Tuning a minibinder against an NYN domain protein

The starting design is a 72-residue minibinder with three helices, set against a TIGR00288 family NYN domain-containing protein.

Target sequence: MAVLDALKGAFAKKSERNIACFVDGPNIMRKELGIDLDKVKKKLMKYGRIKVAKVFLDQFASDKLIEAVANQGFEVVIVPSDVDVAMAVDATQFVFNDKIDVIAIVSRDSDFKPVLAKAKEYGKETIVAATEPDFSAALKNSADIVIDVRE

Starting design: QNYGARYTPEEIAAATDVFAVIAENHRDPDERAFFAEQVRRGRLALRDGDQALFDDVMRQVKRVLFGAPPNQ

Here is the predicted structure of the unmutated complex.
Amino acid sequence: MAVLDALKGAFAKKSERNIACFVDGPNIMRKELGIDLDKVKKKLMKYGRIKVAKVFLDQFASDKLIEAVANQGFEVVIVPSDVDVAMAVDATQFVFNDKIDVIAIVSRDSDFKPVLAKAKEYGKETIVAATEPDFSAALKNSADIVIDVRE
Amino acid sequence: QNYGARYTPEEIAAATDVFAVIAENHRDPDERAFFAEQVRRGRLALRDGDQALFDDVMRQVKRVLFGAPPNQ
């Protein structure tokens, strides 16, 4: 019976997987890229439930942008310091969280490769989502799943 | 000159709490010890408003996360 229970658990887990999603605002939330966070969420939801959704913004983010992000169901994290470091630190805590199965990085920037590598080391599935131009090949090659968010 | 406060007290507190989560859950004892030390230093920086101390904390964390091994 224990073997059957383990097999049933493995077969049932796909739709119940928990995603922690981290958005590099300064890199990806640019007018010329035309990014729609609701579309990003829809594409990620094919891989599980989004339990953590954070957008990291610098201190120059407008109140209008902050409100729009919050209205789309993302936590807004304003970082007056180095956004890349703050996002990497925050995402890394979820690598060790047993309730999180998938780490999703929404950025073009290869600086997040070490976060993806650590996530894989701890058995997490990794997603990178962004769009061209400048979508780092090194970053894409580091993830299990690559999503183009522009469609 | 370093040029105004780089870190708000809220940012120092939040980052330090994340270091505590990492230190409690990391499987590598060297990384656990590294992040435990950054918790101690972060709490000190928060208590004292010490921007230079916390700047060094974040610099060391950046070095470790982006490829340098923690010091033993």

Binder helices 1 and 3 cover a largely hydrophobic patch formed by target Val85, Ala88, Val89, Thr92 and Phe96. At one edge, binder Tyr7 and Glu11 meet target Ser81, and binder Lys62 pairs with target Asp82. At the other, binder His26 and Arg27 hydrogen-bond to target Tyr122, and binder Glu31 pairs with target Lys118.

All structures and effects here come from computation, not from experiment. Each step is compared with the reference, the best design up to that point.

1. Q: What does E11Q do in helix 1?

A: Predicted affinity increases, and the edit is kept. Glu11 hydrogen-bonds to target Ser81, whereas Gln11 bonds to the backbone of target Ile78, and binder Tyr7 takes over at Ser81. An amide can donate a hydrogen bond as well as accept one, which may suit this strand. The gain comes despite the loss of binder Glu31's salt bridge.

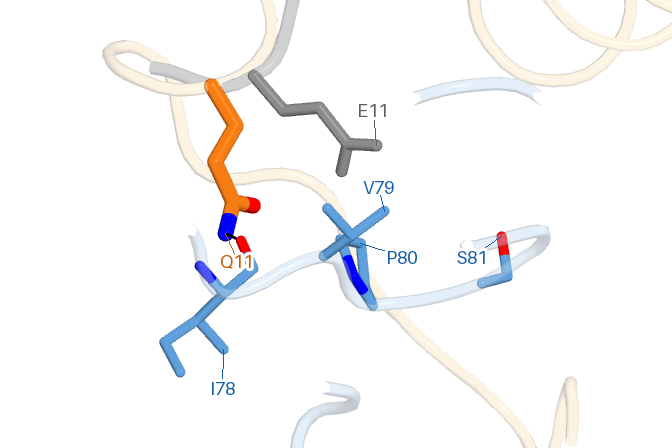
E11Q beside target Ile78, Val79, Pro80 and Ser81, with the old side chain gray, the new one orange and target residues blue. Only one of the repeated predictions is pictured each time, with dashes for its possible hydrogen bonds; the text goes by what most predictions agree on, which may be fewer bonds.

2. Q: How does H26L fare in the loop after helix 1?

A: This variant is predicted to bind more tightly and becomes the reference. Leu26 keeps the histidine's contact with target Phe96 and adds target Lys118, whose salt bridge to binder Glu31 returns. A nonpolar residue probably sits more comfortably between an aromatic ring and a lysine's hydrocarbon stem.

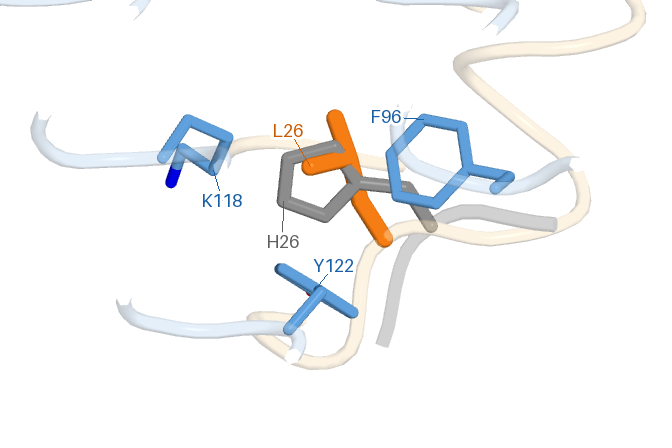
H26L with target Phe96, Lys118 and Tyr122.

3. Q: What if L26A shortens that side chain?

A: The edit is predicted to be neutral, so leucine stays. Ala26 only grazes target Phe96 and Tyr122 and gives up target Lys118. This suggests that the previous gain owes more to replacing histidine than to leucine's bulk.

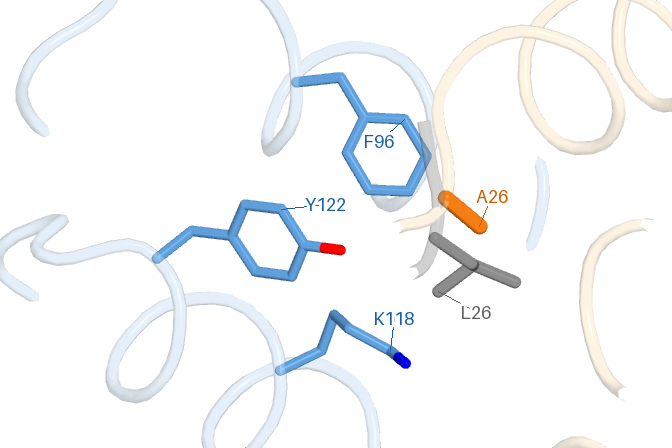
L26A with target Phe96, Lys118 and Tyr122.

4. Q: Does K62R, exchanging positive residues in helix 3, matter?

A: It ranks worse and is dropped. Arg62 keeps the lysine's contacts with target Asp82 and Val85 and adds a salt bridge to target Asp84, but binder Leu65 loses target Ala88. The larger charged group may disturb nearby packing.

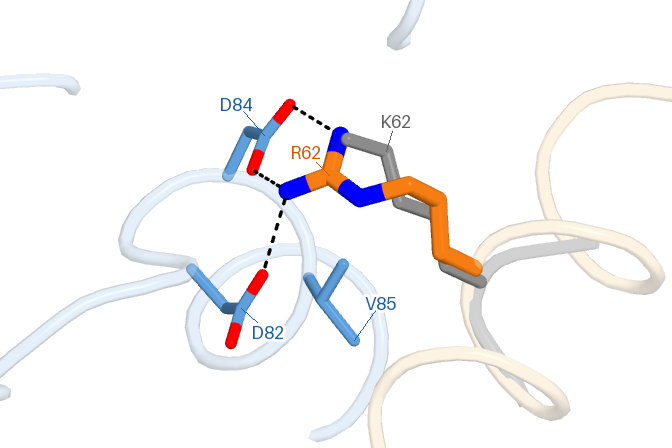
K62R with target Asp82, Asp84 and Val85.

5. Q: What happens with V18W in helix 1?

A: Predicted affinity decreases sharply, and valine stays. Val18 rests against target Val89 and Gln93, while Trp18 also reaches target Ala86 and Asp90. Further along, binder Arg27 loses a hydrogen bond to the backbone of target Glu121. The big ring may shift how the binder sits, despite touching more of the target.

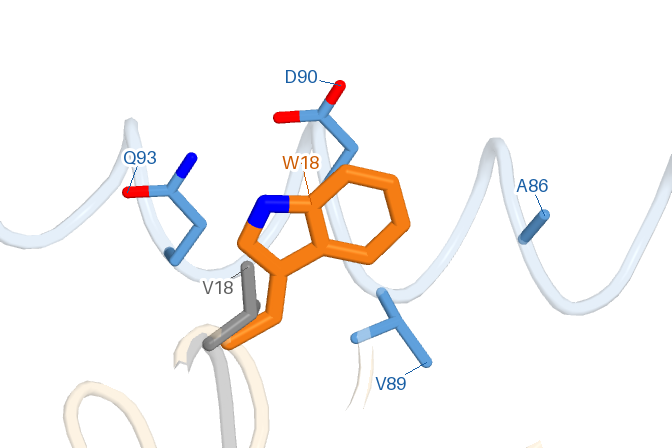
V18W with target Ala86, Val89, Asp90 and Gln93.

6. Q: How does N25D/F66H, in helices 1 and 3, compare?

A: The pair is predicted to be strongly deleterious and is discarded. In the reference, Asn25 touches target Phe96, and Phe66 lies against target Asp84, Val85, Ala88 and Asp111. The variant cannot be placed reliably, so its contacts are unknown. Both edits add polarity next to hydrophobic surface, and either could be responsible.

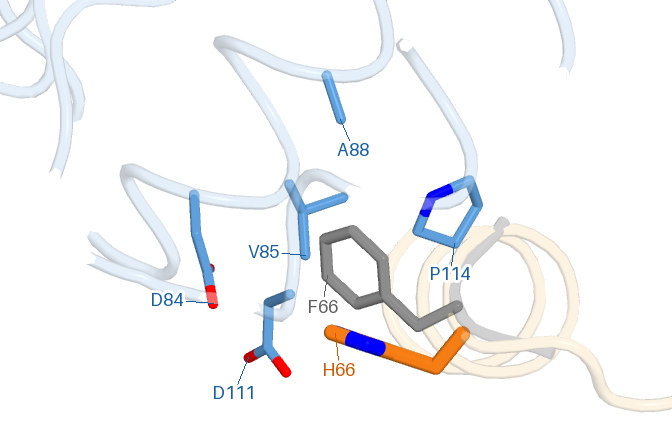
F66H, with the variant laid onto the earlier design's pose, near target Asp84, Val85, Ala88, Asp111 and Pro114.

7. Q: What about an aromatic ring in helix 3, with K62F?

A: This design is predicted to bind much more weakly, so lysine remains. Phe62 still touches target Val85 but cannot form the salt bridge to target Asp82, and binder Leu65 loses target Ala88 and Val89. Taken with K62R, this suggests that the site favors both a positive charge and a slender chain.

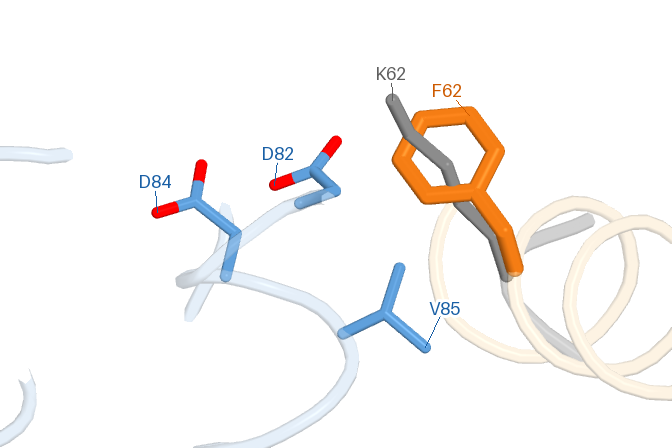
K62F with target Asp82, Asp84 and Val85.

8. Q: What is the effect of A5H in the N-terminal loop?

A: Predicted affinity is essentially unchanged, and the edit is left out. Ala5 just brushes target Pro80 and Ser81, while His5 settles against the proline. That peripheral contact seems to be worth little.

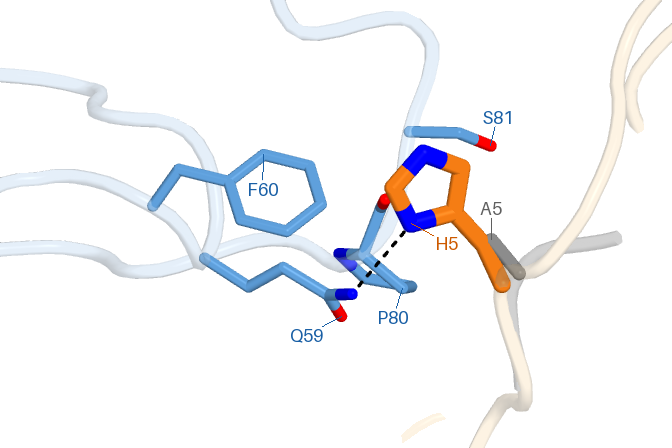
A5H with target Gln59, Phe60, Pro80 and Ser81.

9. Q: Where does N2K/A15I rank?

A: It ranks better, and both edits are carried forward. Neither asparagine nor lysine at loop position 2 holds a lasting target contact, and Ile15 in helix 1 gains only a glancing one with target Val79. Binder Ile22 and Val61 pick up target Val89 and Val85 respectively, while binder Leu65 loses target Ala88 and Val89. These shifts do not clearly explain the gain, and neither edit can be credited alone.

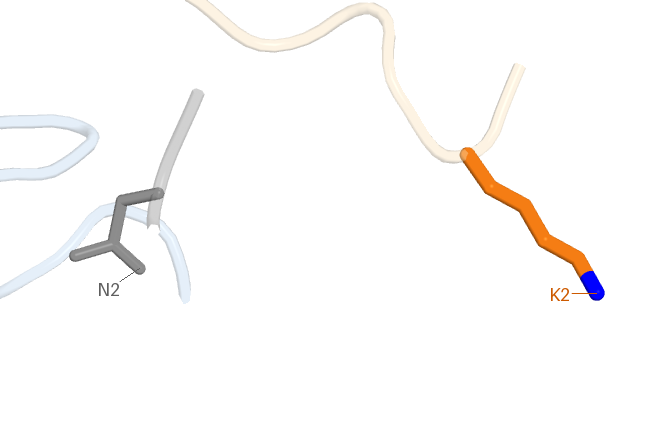
N2K, with the old binder laid onto the new pose and no target residue close enough to draw.

10. Q: What does F19L do in helix 1?

A: It is predicted to stabilize the complex and joins the reference. Both side chains contact target Val89, but with leucine, binder Met58 reaches target Ala86 and binder Leu65 regains target Ala88 and Val89. The smaller residue may let helix 3 settle closer.

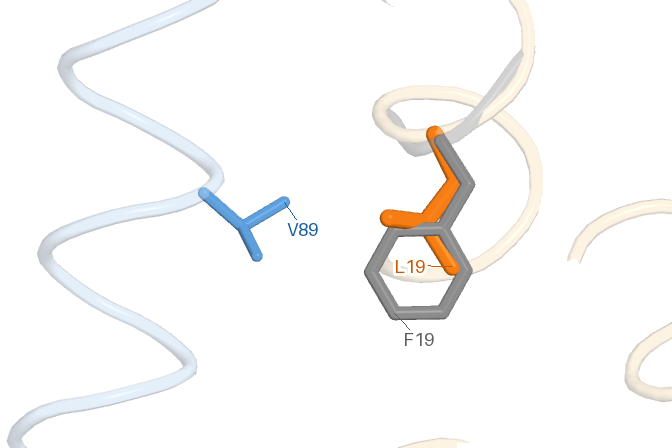
F19L with target Val89.

11. Q: How does R27M play out in the loop after helix 1?

A: The edit is predicted to destabilize the complex greatly, so arginine stays. Met27 lies against target Tyr122 and hydrogen-bonds to it through its own backbone, just as Arg27 does, so the contacts do not explain the drop. Losing a positive charge near target Glu121 is one possible cause.

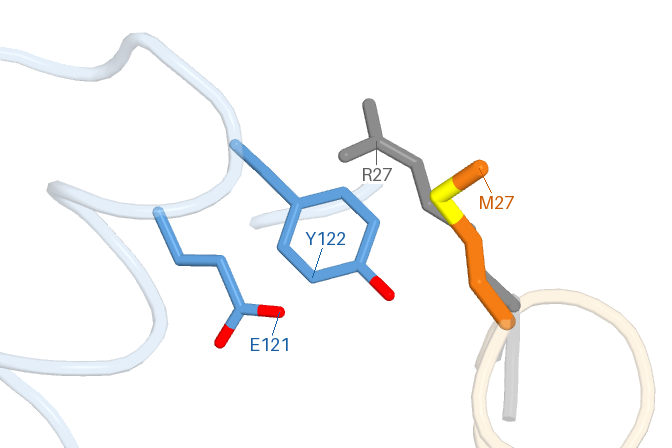
R27M with target Glu121 and Tyr122.

12. Q: What if V18N makes this helix 1 position polar?

A: The change is predicted to be beneficial and is adopted. Asn18 trades the valine's contact with target Val89 for target Asp90 and keeps target Gln93. Binder Ile22 also gains target Gln93, and binder Leu26 gains target Tyr122. A compact polar residue plausibly matches this polar rim better than valine or the bulky tryptophan.

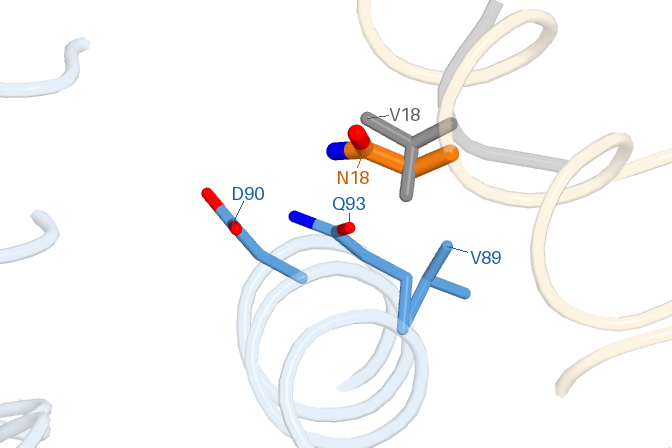
V18N with target Val89, Asp90 and Gln93.

13. Q: And N18S at the same spot?

A: It ranks about the same, leaving asparagine in place. Ser18 retains target Gln93 but not Asp90, and binder Tyr7 loses a hydrogen bond to target Ser81. Being small and polar appears to matter more here than reaching the aspartate.

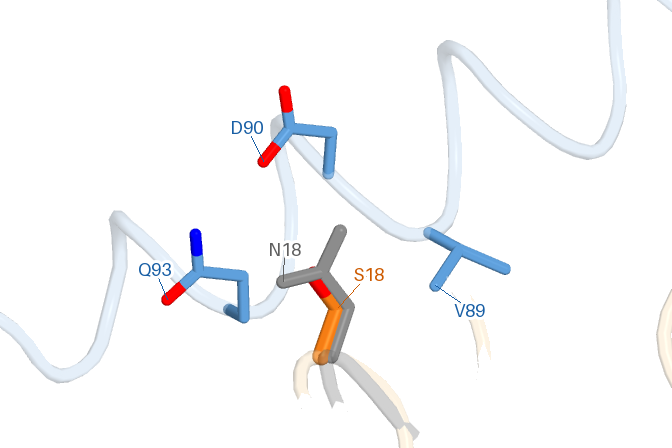
N18S with target Val89, Asp90 and Gln93.

14. Q: How does the more flexible side chain of L26M compare?

A: Predicted affinity holds about level, and the reference keeps leucine. Met26 contacts target Phe96 and Lys118 but lacks the leucine's contact with target Tyr122. As with alanine, this loop position seems to accept nonpolar residues of different shapes.

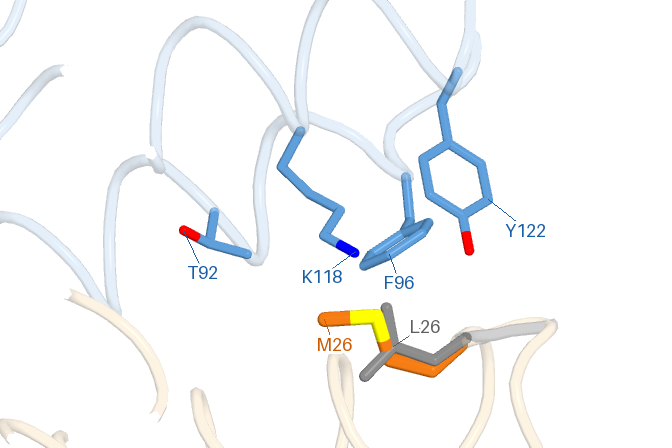
L26M with target Thr92, Phe96, Lys118 and Tyr122.

15. Q: What comes of G4R/D55H, in the N-terminal loop and helix 3?

A: Together they are predicted to be neutral, and neither is kept. Gly4, Arg4 and Asp55 all lack a stable target contact, and His55 merely skims target Ser81. Both positions probably lie too far out to contribute much.

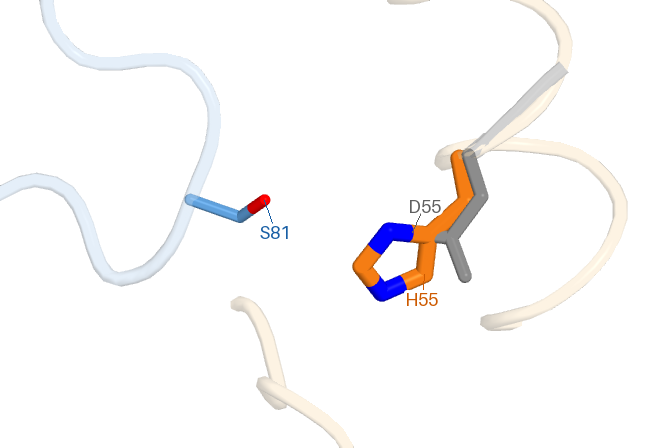
D55H with target Ser81.

16. Q: What does Y7R/L19F do?

A: The variant is predicted to bind more weakly and is set aside. In the N-terminal loop, Arg7 preserves the tyrosine's contacts with target Pro80 and Ser81 and turns its hydrogen bond to target Asp82 into a salt bridge. Phe19 still touches target Val89, but binder Leu65 loses target Ala88 and Val89. Step 10 makes phenylalanine a likely contributor, while the effect of Y7R alone is unknown.

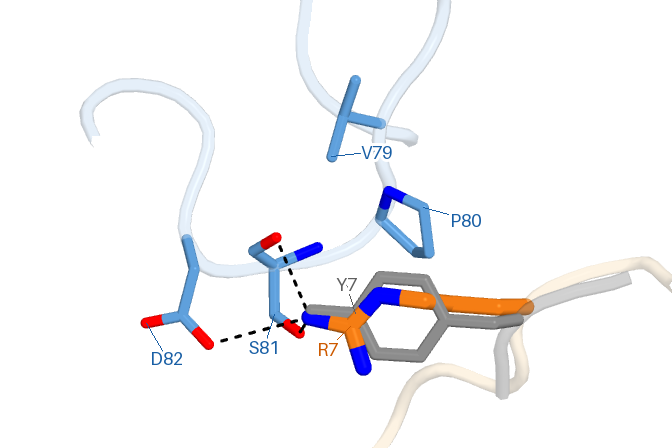
Y7R with target Val79, Pro80, Ser81 and Asp82.

The best design overall is the reference from step 12, carrying N2K/E11Q/A15I/V18N/F19L/H26L. It ranks far better than the start, and its interface is predicted with confidence.

Final design: QKYGARYTPEQIAAITDNLAVIAENLRDPDERAFFAEQVRRGRLALRDGDQALFDDVMRQVKRVLFGAPPNQ

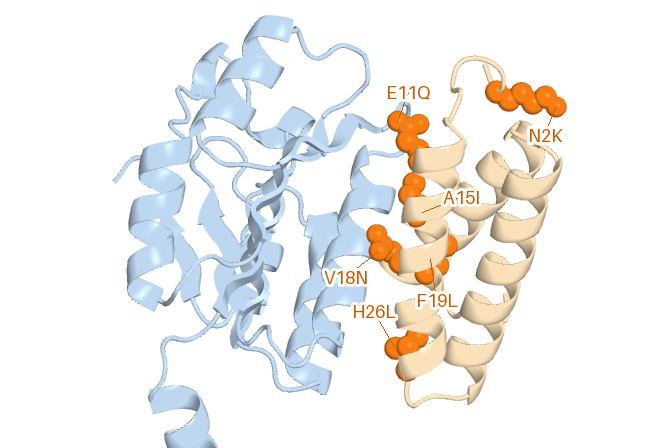
The whole final complex, with the target pale blue, the binder pale orange and side chains that differ from the start as orange spheres.

For this target, the predictions favor a hydrophobic center with polar edges. Binder Leu19, Ile22, Met58, Val61, Leu65 and Phe66 cover the target helix around Val85, Ala88 and Val89, with leucine preferred to phenylalanine at 19. Beside them, binder position 18 does best with a small polar residue facing target Gln93. Binder position 26 takes leucine, methionine or alanine near target Phe96.

At the edges, the favored design uses binder Gln11 and Tyr7 to hydrogen-bond along the target stretch from Ile78 to Asp82. It keeps binder Arg27 against target Tyr122, and binder Lys62 beside the target's aspartates, pairing with Asp84 in the final model. The predictions argue against tryptophan at 18, histidine at 26, methionine at 27, arginine or phenylalanine at 62, and the N25D/F66H combination. Extra contacts at the edited residue are a poor guide by themselves, because they can come with losses elsewhere in the interface.